The binder covers a patch of the WXG100 secretion system protein YukD from Pseudobutyrivibrio, where a strand bearing acidic side chains runs beside a helix rich in hydrophobic residues and glycine.

Target sequence: MNEKVVMIFHLGEKSVDIEAPLDITANEFVLGINTGFNLGLDLNNPDENFLRAENPVALVKGEKTLAELGLRNGTSIFAPQR

Starting antibody Fv: VH: DVQLQESGPSLVKPSQTLSLTCSVTGDSIKNYFESWIRKFPGNRLEYMGYVFLYGIAVYNPSLKSRISITRDTSKNQYYLDLNSVTTEDTATYYCANLLWGYWGQGTLVTVSA VL: DIVLTQSPATLSVTPGNSVSLSCRASQSVPYGRHWYQQKSHESPRLLIKFLDSATSGIPSRFSGSGSGTDFTLSINSVETEDFGMYFCQQAYFENGTFGGGTKLEIK

Folding the sequences together gives this model.
Amino acid sequence: MNEKVVMIFHLGEKSVDIEAPLDITANEFVLGINTGFNLGLDLNNPDENFLRAENPVALVKGEKTLAELGLRNGTSIFAPQR
Amino acid sequence: DVQLQESGPSLVKPSQTLSLTCSVTGDSIKNYFESWIRKFPGNRLEYMGYVFLYGIAVYNPSLKSRISITRDTSKNQYYLDLNSVTTEDTATYYCANLLWGYWGQGTLVTVSA
Amino acid sequence: DIVLTQSPATLSVTPGNSVSLSCRASQSVPYGRHWYQQKSHESPRLLIKFLDSATSGIPSRFSGSGSGTDFTLSINSVETEDFGMYFCQQAYFENGTFGGGTKLEIK
């Protein structure tokens, strides 16, 4: 029963479609994206331990699931600005 | 020592789904980046897709309407499904952990009527 | 779509000589540039990751270098065991693409 959605991860000037299960936590998703794309984010640094979403606008951090944050097909995901 | 081994049919008919299994021994896959790569006749390699931690997947755009890569951490396996195959999908299929540089032996799949 | 062009397609070399293998990307690739070796009847193995980092167990005669569009694999003093296929890869765009390969063969 794991619903998956296709989201758009924005990496510089490019974007990549990603498929993710909605029942993982925001923190798990952040770790997965950081390691999967080799972003090099320091997840012990509060300026770097999150992602940003649009559609809906959300901070992707913490123990809520992606479903609880309202993430859906077509959600855009951005790394922290540095 | 980590080893990866592909298994599945060696012959698939056009329009069917190609289903392959990658079995991993020597370590748990729950913390690894897993991928499928295929080598066509004539030595061209094509990167098919990845499964990241927590089941996050990214696919080659040329395949994204036909491909699914999944995993089962309790069986220490990950899986490739490629739908609606044609003879152009004939290739040697490899599973790999590209972060660590481990590749399976490869399995030749022929798509033929 | 990003294209990686490897040159030359075939490189004949006498053992003991040094060679460079070229890979050119159709767009700048900021990271995720790798080199693989595949000998006859073997699976590919990763030689150089992230442009210039040799993997464990790779002889020091292999080195990588390059810029955003140009990747080079250098082999100083080629040995007979080095003959085979070499592939570059970019793993930044669209989950990666491979070059068409360079065959290194004895002259």

Every structure and binding verdict here is computed, not measured. Numbering runs sequentially along each chain. Binder residues are marked VH or VL, and unmarked residues belong to the target. Each step mutates the baseline, the best design so far.

Q: VH Tyr54 in CDR-H2 rests on Ile24, Glu28 and Leu31. VL Phe50 in CDR-L2 has no consistent partner, and VL Tyr92 in CDR-L3 grazes Leu11. Does VH p.Tyr54Trp/VL p.Phe50Tyr/VL p.Tyr92Asn improve binding?

A: No, predicted binding declines. The tryptophan hydrogen-bonds to the Glu19 backbone and takes over Ile24, Phe29 and Gly32 from VH Ile56 as the binder shifts. VL Tyr50 reaches Asn38, and VL Asn92 bonds to the Phe37 backbone. The larger VH ring may crowd out its neighbour, though no mutation is isolated.

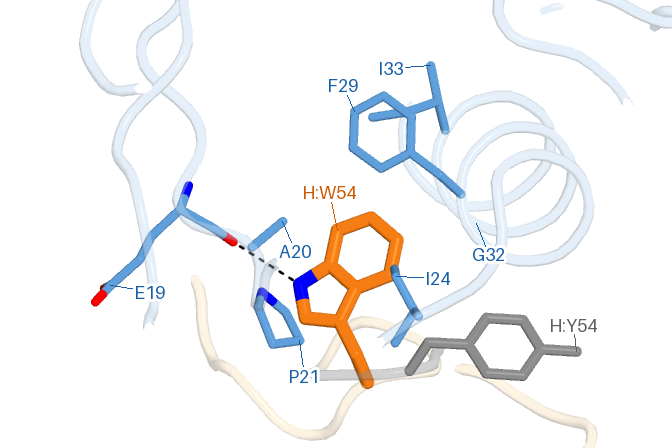
VH p.Tyr54Trp near Glu19, Ile24, Phe29 and Gly32, with the old side chain gray, the new one orange and target residues blue. Throughout, dashed lines are the polar contacts of just the one model drawn; the text goes by what most predictions agree on, which may be fewer bonds.

Q: VH Phe52 in CDR-H2 covers Gly36 and Phe37, VL Pro30 in CDR-L1 makes no lasting contact, and VL Tyr92 skims Leu11. Is VH p.Phe52Leu/VL p.Pro30Gly/VL p.Tyr92Arg positive, negative or null for affinity?

A: Strongly negative, by prediction. The leucine keeps Gly36 but loses Phe37, which the arginine only brushes. Gly36 leaves the helix backbone exposed, and a flat ring may cover it better than a branched chain.

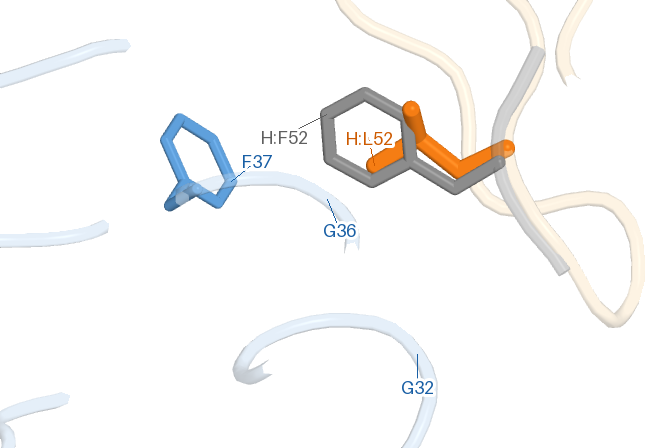
VH p.Phe52Leu beside Gly32, Gly36 and Phe37.

Q: VH Phe33 in CDR-H1 lies against Gly36, while VH Trp100 in CDR-H3 and VL Val29 in CDR-L1 lack regular partners. Is VH p.Phe33Ile/VH p.Trp100Thr/VL p.Val29Ile affinity-enhancing, affinity-reducing or affinity-neutral?

A: Affinity-enhancing in the model, so all three enter the baseline. VH Ile33 lightly touches Thr35 and Gly36, the other two remain unengaged, and VL Glu94 gains Val16. Shedding bulk may let the loops settle, but the contacts do not clearly explain the gain.

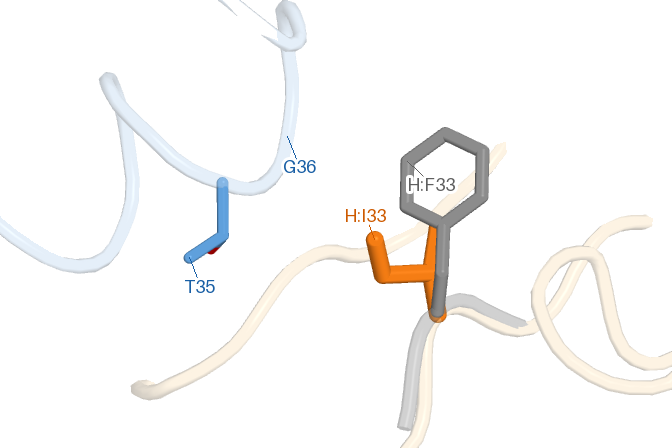
VH p.Phe33Ile beside Thr35 and Gly36.

Q: VL Tyr92 now leans on Leu11 and hydrogen-bonds to its backbone. Good or bad for binding: VL p.Tyr92Arg?

A: Neither, as computed, and the baseline stays. Arginine gives up those contacts, while VL Phe93 gains Phe37 and VH Tyr59 settles against Glu19. The contacts of VL Tyr92 seem dispensable.

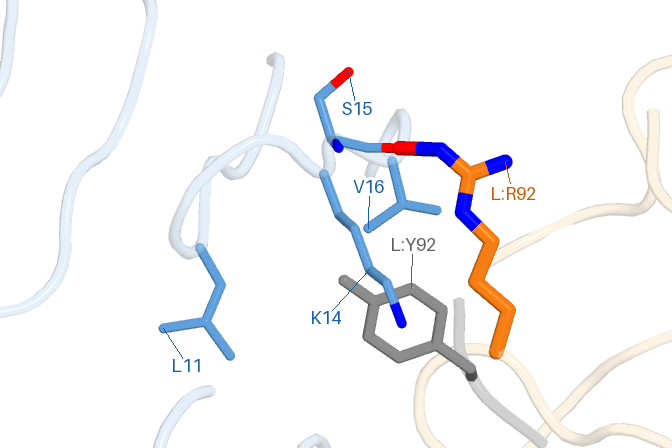
VL p.Tyr92Arg with Leu11, Lys14, Ser15 and Val16.

Q: VH Val58 in CDR-H2 sits against Phe37. Is the binder improved by VH p.Val58Asn?

A: It appears not; predicted binding worsens sharply. The binder can no longer be placed reliably. A polar amide is probably costly to bury against a phenyl ring, which cannot replace its hydrogen bonds to water.

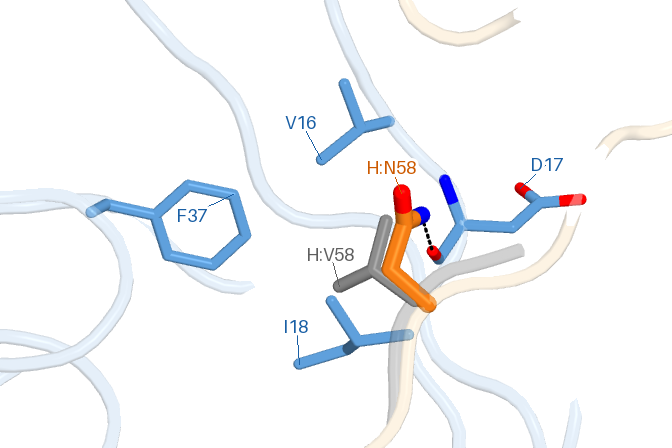
VH p.Val58Asn with Val16, Asp17, Ile18 and Phe37.

Q: VH Ile33 grazes Thr35 and Gly36, VH Phe52 covers Gly36 and Phe37, and VL Phe93 in CDR-L3 meets Lys14. Does VH p.Ile33Asn/VH p.Phe52Leu/VL p.Phe93Tyr bind better than the baseline?

A: No, modelled binding declines. The asparagine brushes only Gly36, the other two keep their partners, and VH Leu53 loses Leu31. A second setback involving VH Leu52 suggests that the ring matters, although both come with other mutations.

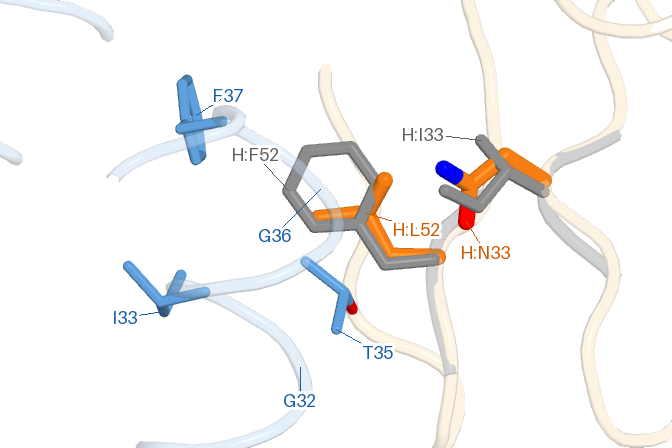
VH p.Phe52Leu/VH p.Ile33Asn near Gly32, Thr35, Gly36 and Phe37.

Q: Within CDR-H2, VH Leu53 contacts Leu31, VH Gly55 skims Lys4, Glu19 and Pro21, and VH Val58 meets Phe37. How would you rate VH p.Leu53Tyr/VH p.Gly55Glu/VH p.Val58Leu: positive, negative or null?

A: Negative for expected affinity. The tyrosine trades Leu31 for Thr35, the glutamate meets Pro21, and the leucine adds Val16. Losing a hydrophobic pairing, or glycine's backbone freedom, may outweigh the new contacts.

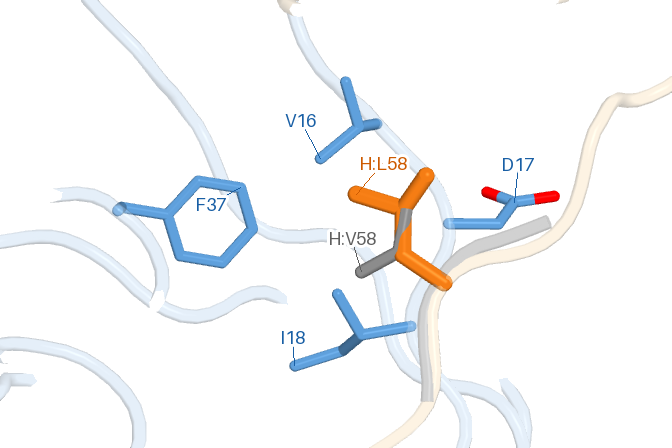
VH p.Val58Leu with Val16, Asp17, Ile18 and Phe37.

Q: In this baseline VL Phe50 rests on Asn38, VL Tyr92 on Leu11 and VL Phe93 on Lys14. Does VL p.Phe50Met/VL p.Tyr92Arg/VL p.Phe93Leu enhance affinity, reduce it or leave it alone?

A: It is predicted to be neutral and is not kept. The leucine nestles among Phe9, Leu11, Val16 and Phe37, and VL Glu94 leaves Val16 for a salt bridge with Lys14. Methionine and arginine make only faint contacts, so gains and losses may cancel.

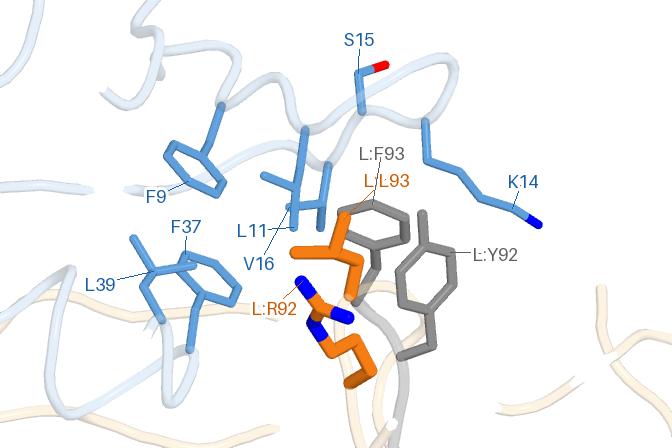
VL p.Phe93Leu/VL p.Tyr92Arg among Phe9, Leu11, Lys14, Val16, Phe37 and Leu39.

Q: In CDR-L1, VL Gln27 brushes Lys14 and VL Arg33 has no stable partner, while VL Phe50 in CDR-L2 meets Asn38. Good or bad: VL p.Gln27Tyr/VL p.Arg33Leu/VL p.Phe50Met?

A: Good for predicted binding, and all three are carried forward. The tyrosine only brushes Lys14, the methionine grazes Asn38, and the leucine is unengaged. These contacts leave the gain unexplained.

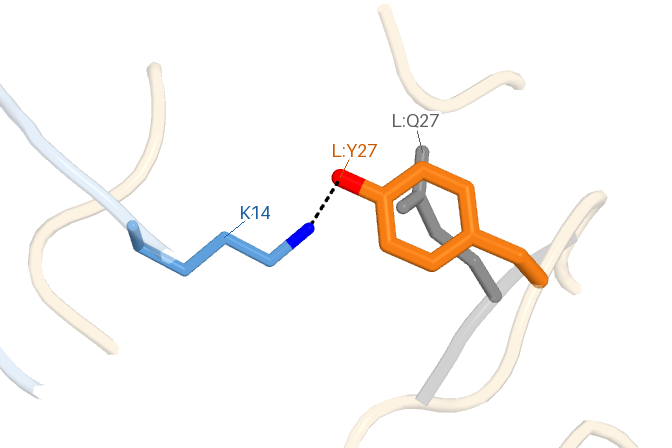
VL p.Gln27Tyr beside Lys14.

Q: VH Ala57 in CDR-H2 forms a backbone-to-backbone hydrogen bond with Glu19. Does VH p.Ala57Pro improve the binder?

A: Apparently not; computed binding is far worse, with no dependable placement on the target. Proline lacks an amide hydrogen and constrains the backbone, either of which could spoil pairing with the target's strand.

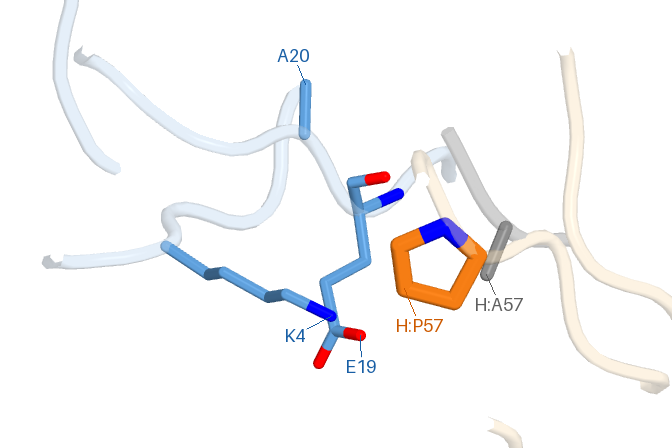
VH p.Ala57Pro laid onto the earlier design's pose, with Lys4, Glu19 and Ala20.

Q: VL Tyr92 now lies on Asn38 and hydrogen-bonds to the backbones of Phe37 and Asn38. Does VL p.Tyr92Lys improve on the baseline?

A: No, predicted binding is on a par, and tyrosine stays. Lysine finds no lasting partner, and VL Phe93 loses Lys14 and Val16. Again, visible hydrogen bonds at this position seem to add little.

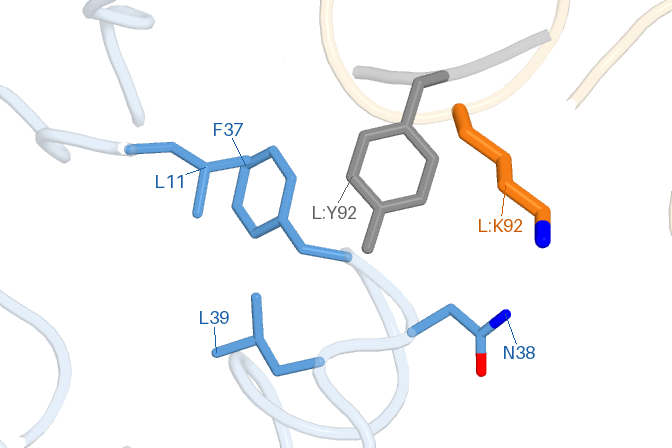
VL p.Tyr92Lys with Leu11, Phe37, Asn38 and Leu39.

Q: VH Tyr59 in CDR-H2 lies along Glu19 and hydrogen-bonds to it. Is VH p.Tyr59Asp positive, negative or null?

A: Strongly negative in the model. The contact disappears and the binder shifts. Aspartate probably both falls short of the ring's reach and repels the acidic strand.

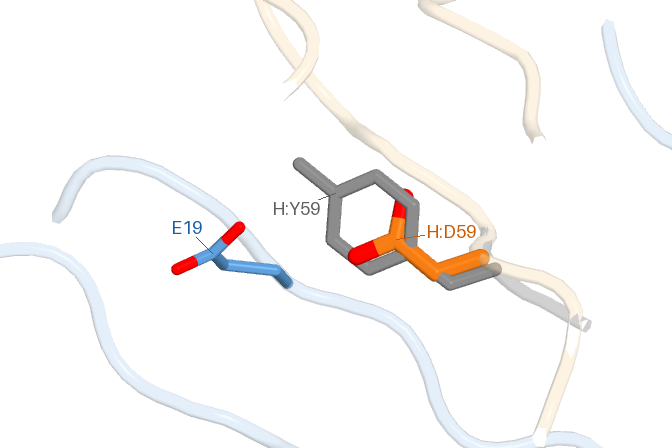
VH p.Tyr59Asp with Glu19.

Q: VH Gly55 skims Lys4, Glu19 and Pro21, VH Ile56 tucks among Ile24, Phe29, Gly32 and Ile33, and VH Tyr59 holds Glu19. Is VH p.Gly55Leu/VH p.Ile56Phe/VH p.Tyr59Lys enhancing, reducing or neutral?

A: It greatly reduces predicted affinity, and no trustworthy arrangement emerges. Two larger side chains may overfill a snug site, and losing the tyrosine may also hurt. A positive charge at VH position 59 does not rescue this combination.

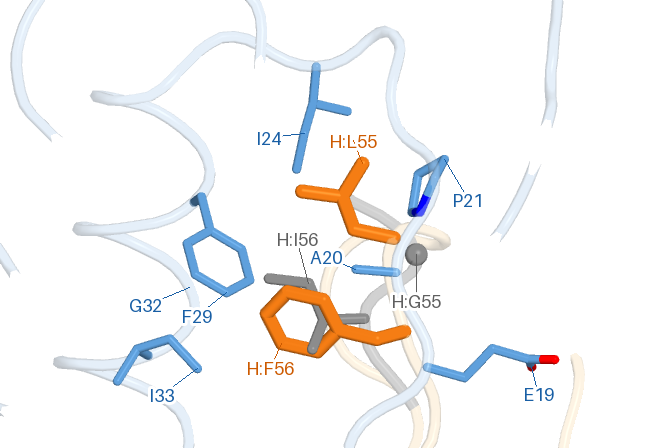
VH p.Ile56Phe/VH p.Gly55Leu with Glu19, Pro21, Ile24, Phe29, Gly32 and Ile33.

Q: VL Tyr27 makes glancing contact with Lys14. Good or bad: the reversion VL p.Tyr27Gln?

A: Neither, by prediction, so the baseline stands. Glutamine touches Lys14 just as lightly, and VL Tyr92 gains packing against Phe37. The earlier VL improvement therefore probably owes more to VL Leu33, VL Met50 or both.

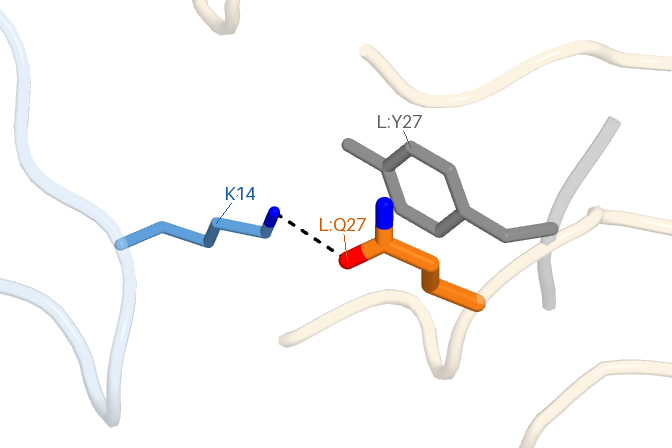
VL p.Tyr27Gln beside Lys14.

Q: VH Tyr54 covers Ile24, Glu28 and Leu31, VH Ala57 pairs with the Glu19 backbone, and VL Tyr27 grazes Lys14. Is the binder improved by VH p.Tyr54Phe/VH p.Ala57Leu/VL p.Tyr27Gln?

A: It appears not; modelled binding hardly changes, and the set is dropped. Phenylalanine keeps the ring's partners and adds Gly32. Leucine retains the backbone bond and presses on Glu19, while VH Tyr59 loses its hydrogen bond there. A neutral combination can conceal opposing effects.

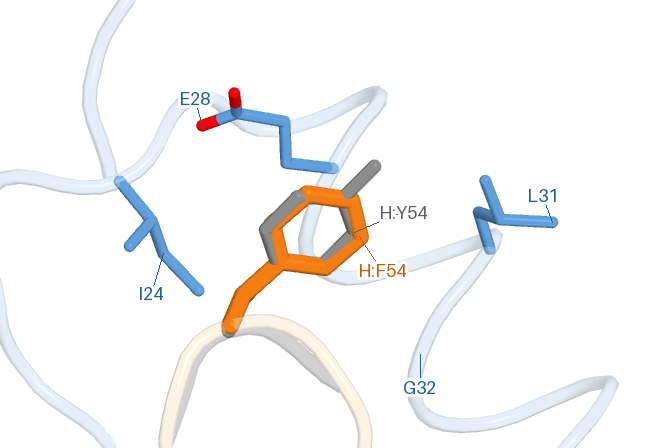
VH p.Tyr54Phe against Ile24, Glu28, Leu31 and Gly32.

Q: VH Phe52 lies over Gly36 and Phe37, VH Tyr59 holds Glu19, and VL Phe93 now sits among Leu11, Lys14, Ser15, Val16 and Phe37. Does VH p.Phe52Ile/VH p.Tyr59Asn/VL p.Phe93Tyr improve binding over the baseline?

A: No, predicted binding declines steeply. The isoleucine loses Phe37, the asparagine scarcely reaches Glu19, and the new tyrosine has no regular partner. VH Leu53 gains Gly32 and VL Tyr92 gains a backbone hydrogen bond to Lys14, but these apparently cannot offset losses at all three mutated positions.

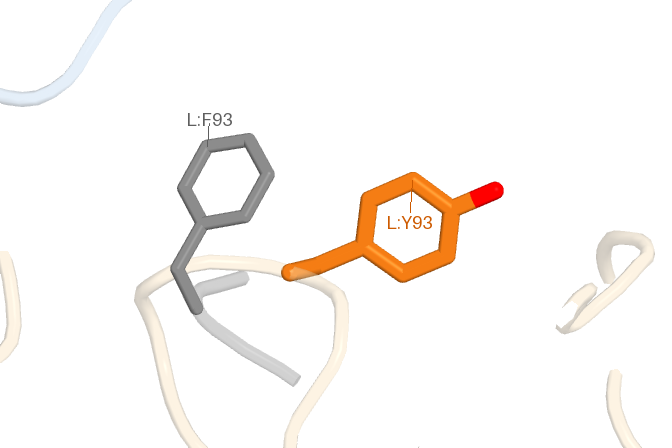
VL p.Phe93Tyr, with the old binder laid onto the new pose and no target residue near enough to draw.

Q: VH Ala57 engages Glu19 through its backbone. Is VH p.Ala57Leu alone positive, negative or null for affinity?

A: Positive, by prediction, and the mutation is kept. Leucine preserves the backbone bond and adds side-chain contact with Glu19, while framework residue VH Lys64 gains packing against Asp17. This apparently outweighs the lost VH Tyr59 hydrogen bond. Since VL p.Tyr27Gln is neutral alone, VH p.Tyr54Phe may mask this gain when the three are combined.

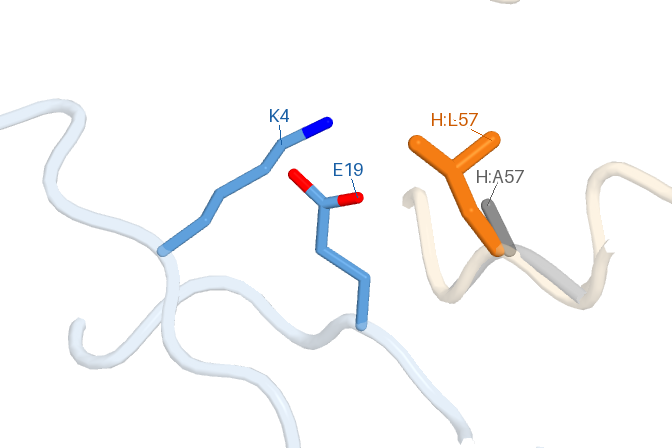
VH p.Ala57Leu with Lys4 and Glu19.

The best design carries VH p.Phe33Ile/VH p.Ala57Leu/VH p.Trp100Thr and VL p.Gln27Tyr/VL p.Val29Ile/VL p.Arg33Leu/VL p.Phe50Met. It is predicted to bind far better than the start, through a confidently modelled interface.

Final sequence: VH: DVQLQESGPSLVKPSQTLSLTCSVTGDSIKNYIESWIRKFPGNRLEYMGYVFLYGILVYNPSLKSRISITRDTSKNQYYLDLNSVTTEDTATYYCANLLTGYWGQGTLVTVSA VL: DIVLTQSPATLSVTPGNSVSLSCRASYSIPYGLHWYQQKSHESPRLLIKMLDSATSGIPSRFSGSGSGTDFTLSINSVETEDFGMYFCQQAYFENGTFGGGTKLEIK

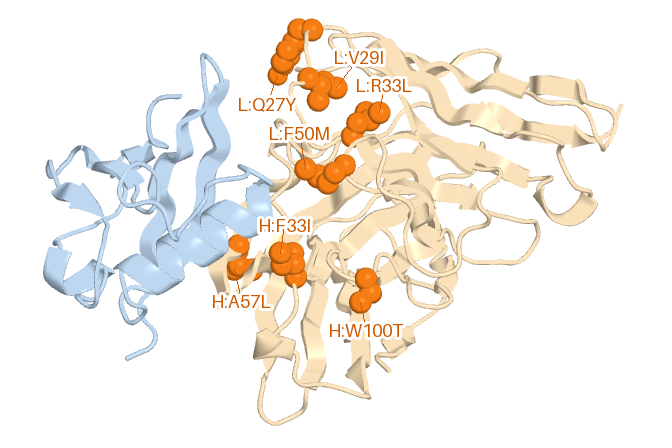
The whole final complex, with the target pale blue, the binder pale orange and side chains that differ from the start as orange spheres.

The predictions favor a binder anchored by CDR-H2. Against the helix, they prefer aromatic rings at VH Phe52 and VH Tyr54 and aliphatic side chains at VH Leu53, VH Ile56 and VH Val58. Along the acidic strand, they favor VH Leu57 pairing with and leaning on Glu19, with tyrosine retained at VH position 59, while VH Lys64 forms a salt bridge with Asp17. The light chain adds hydrophobic VL Phe93 near Leu11 and a salt bridge from VL Glu94 to Lys14, and tolerates change at VL positions 27 and 92.

The clearest things to avoid, as modelled, are proline at VH position 57, a polar amide at VH position 58 and a short acid at VH position 59. Extra bulk at VH positions 53 to 56 also looks unfavorable, though that evidence comes only from combined mutations.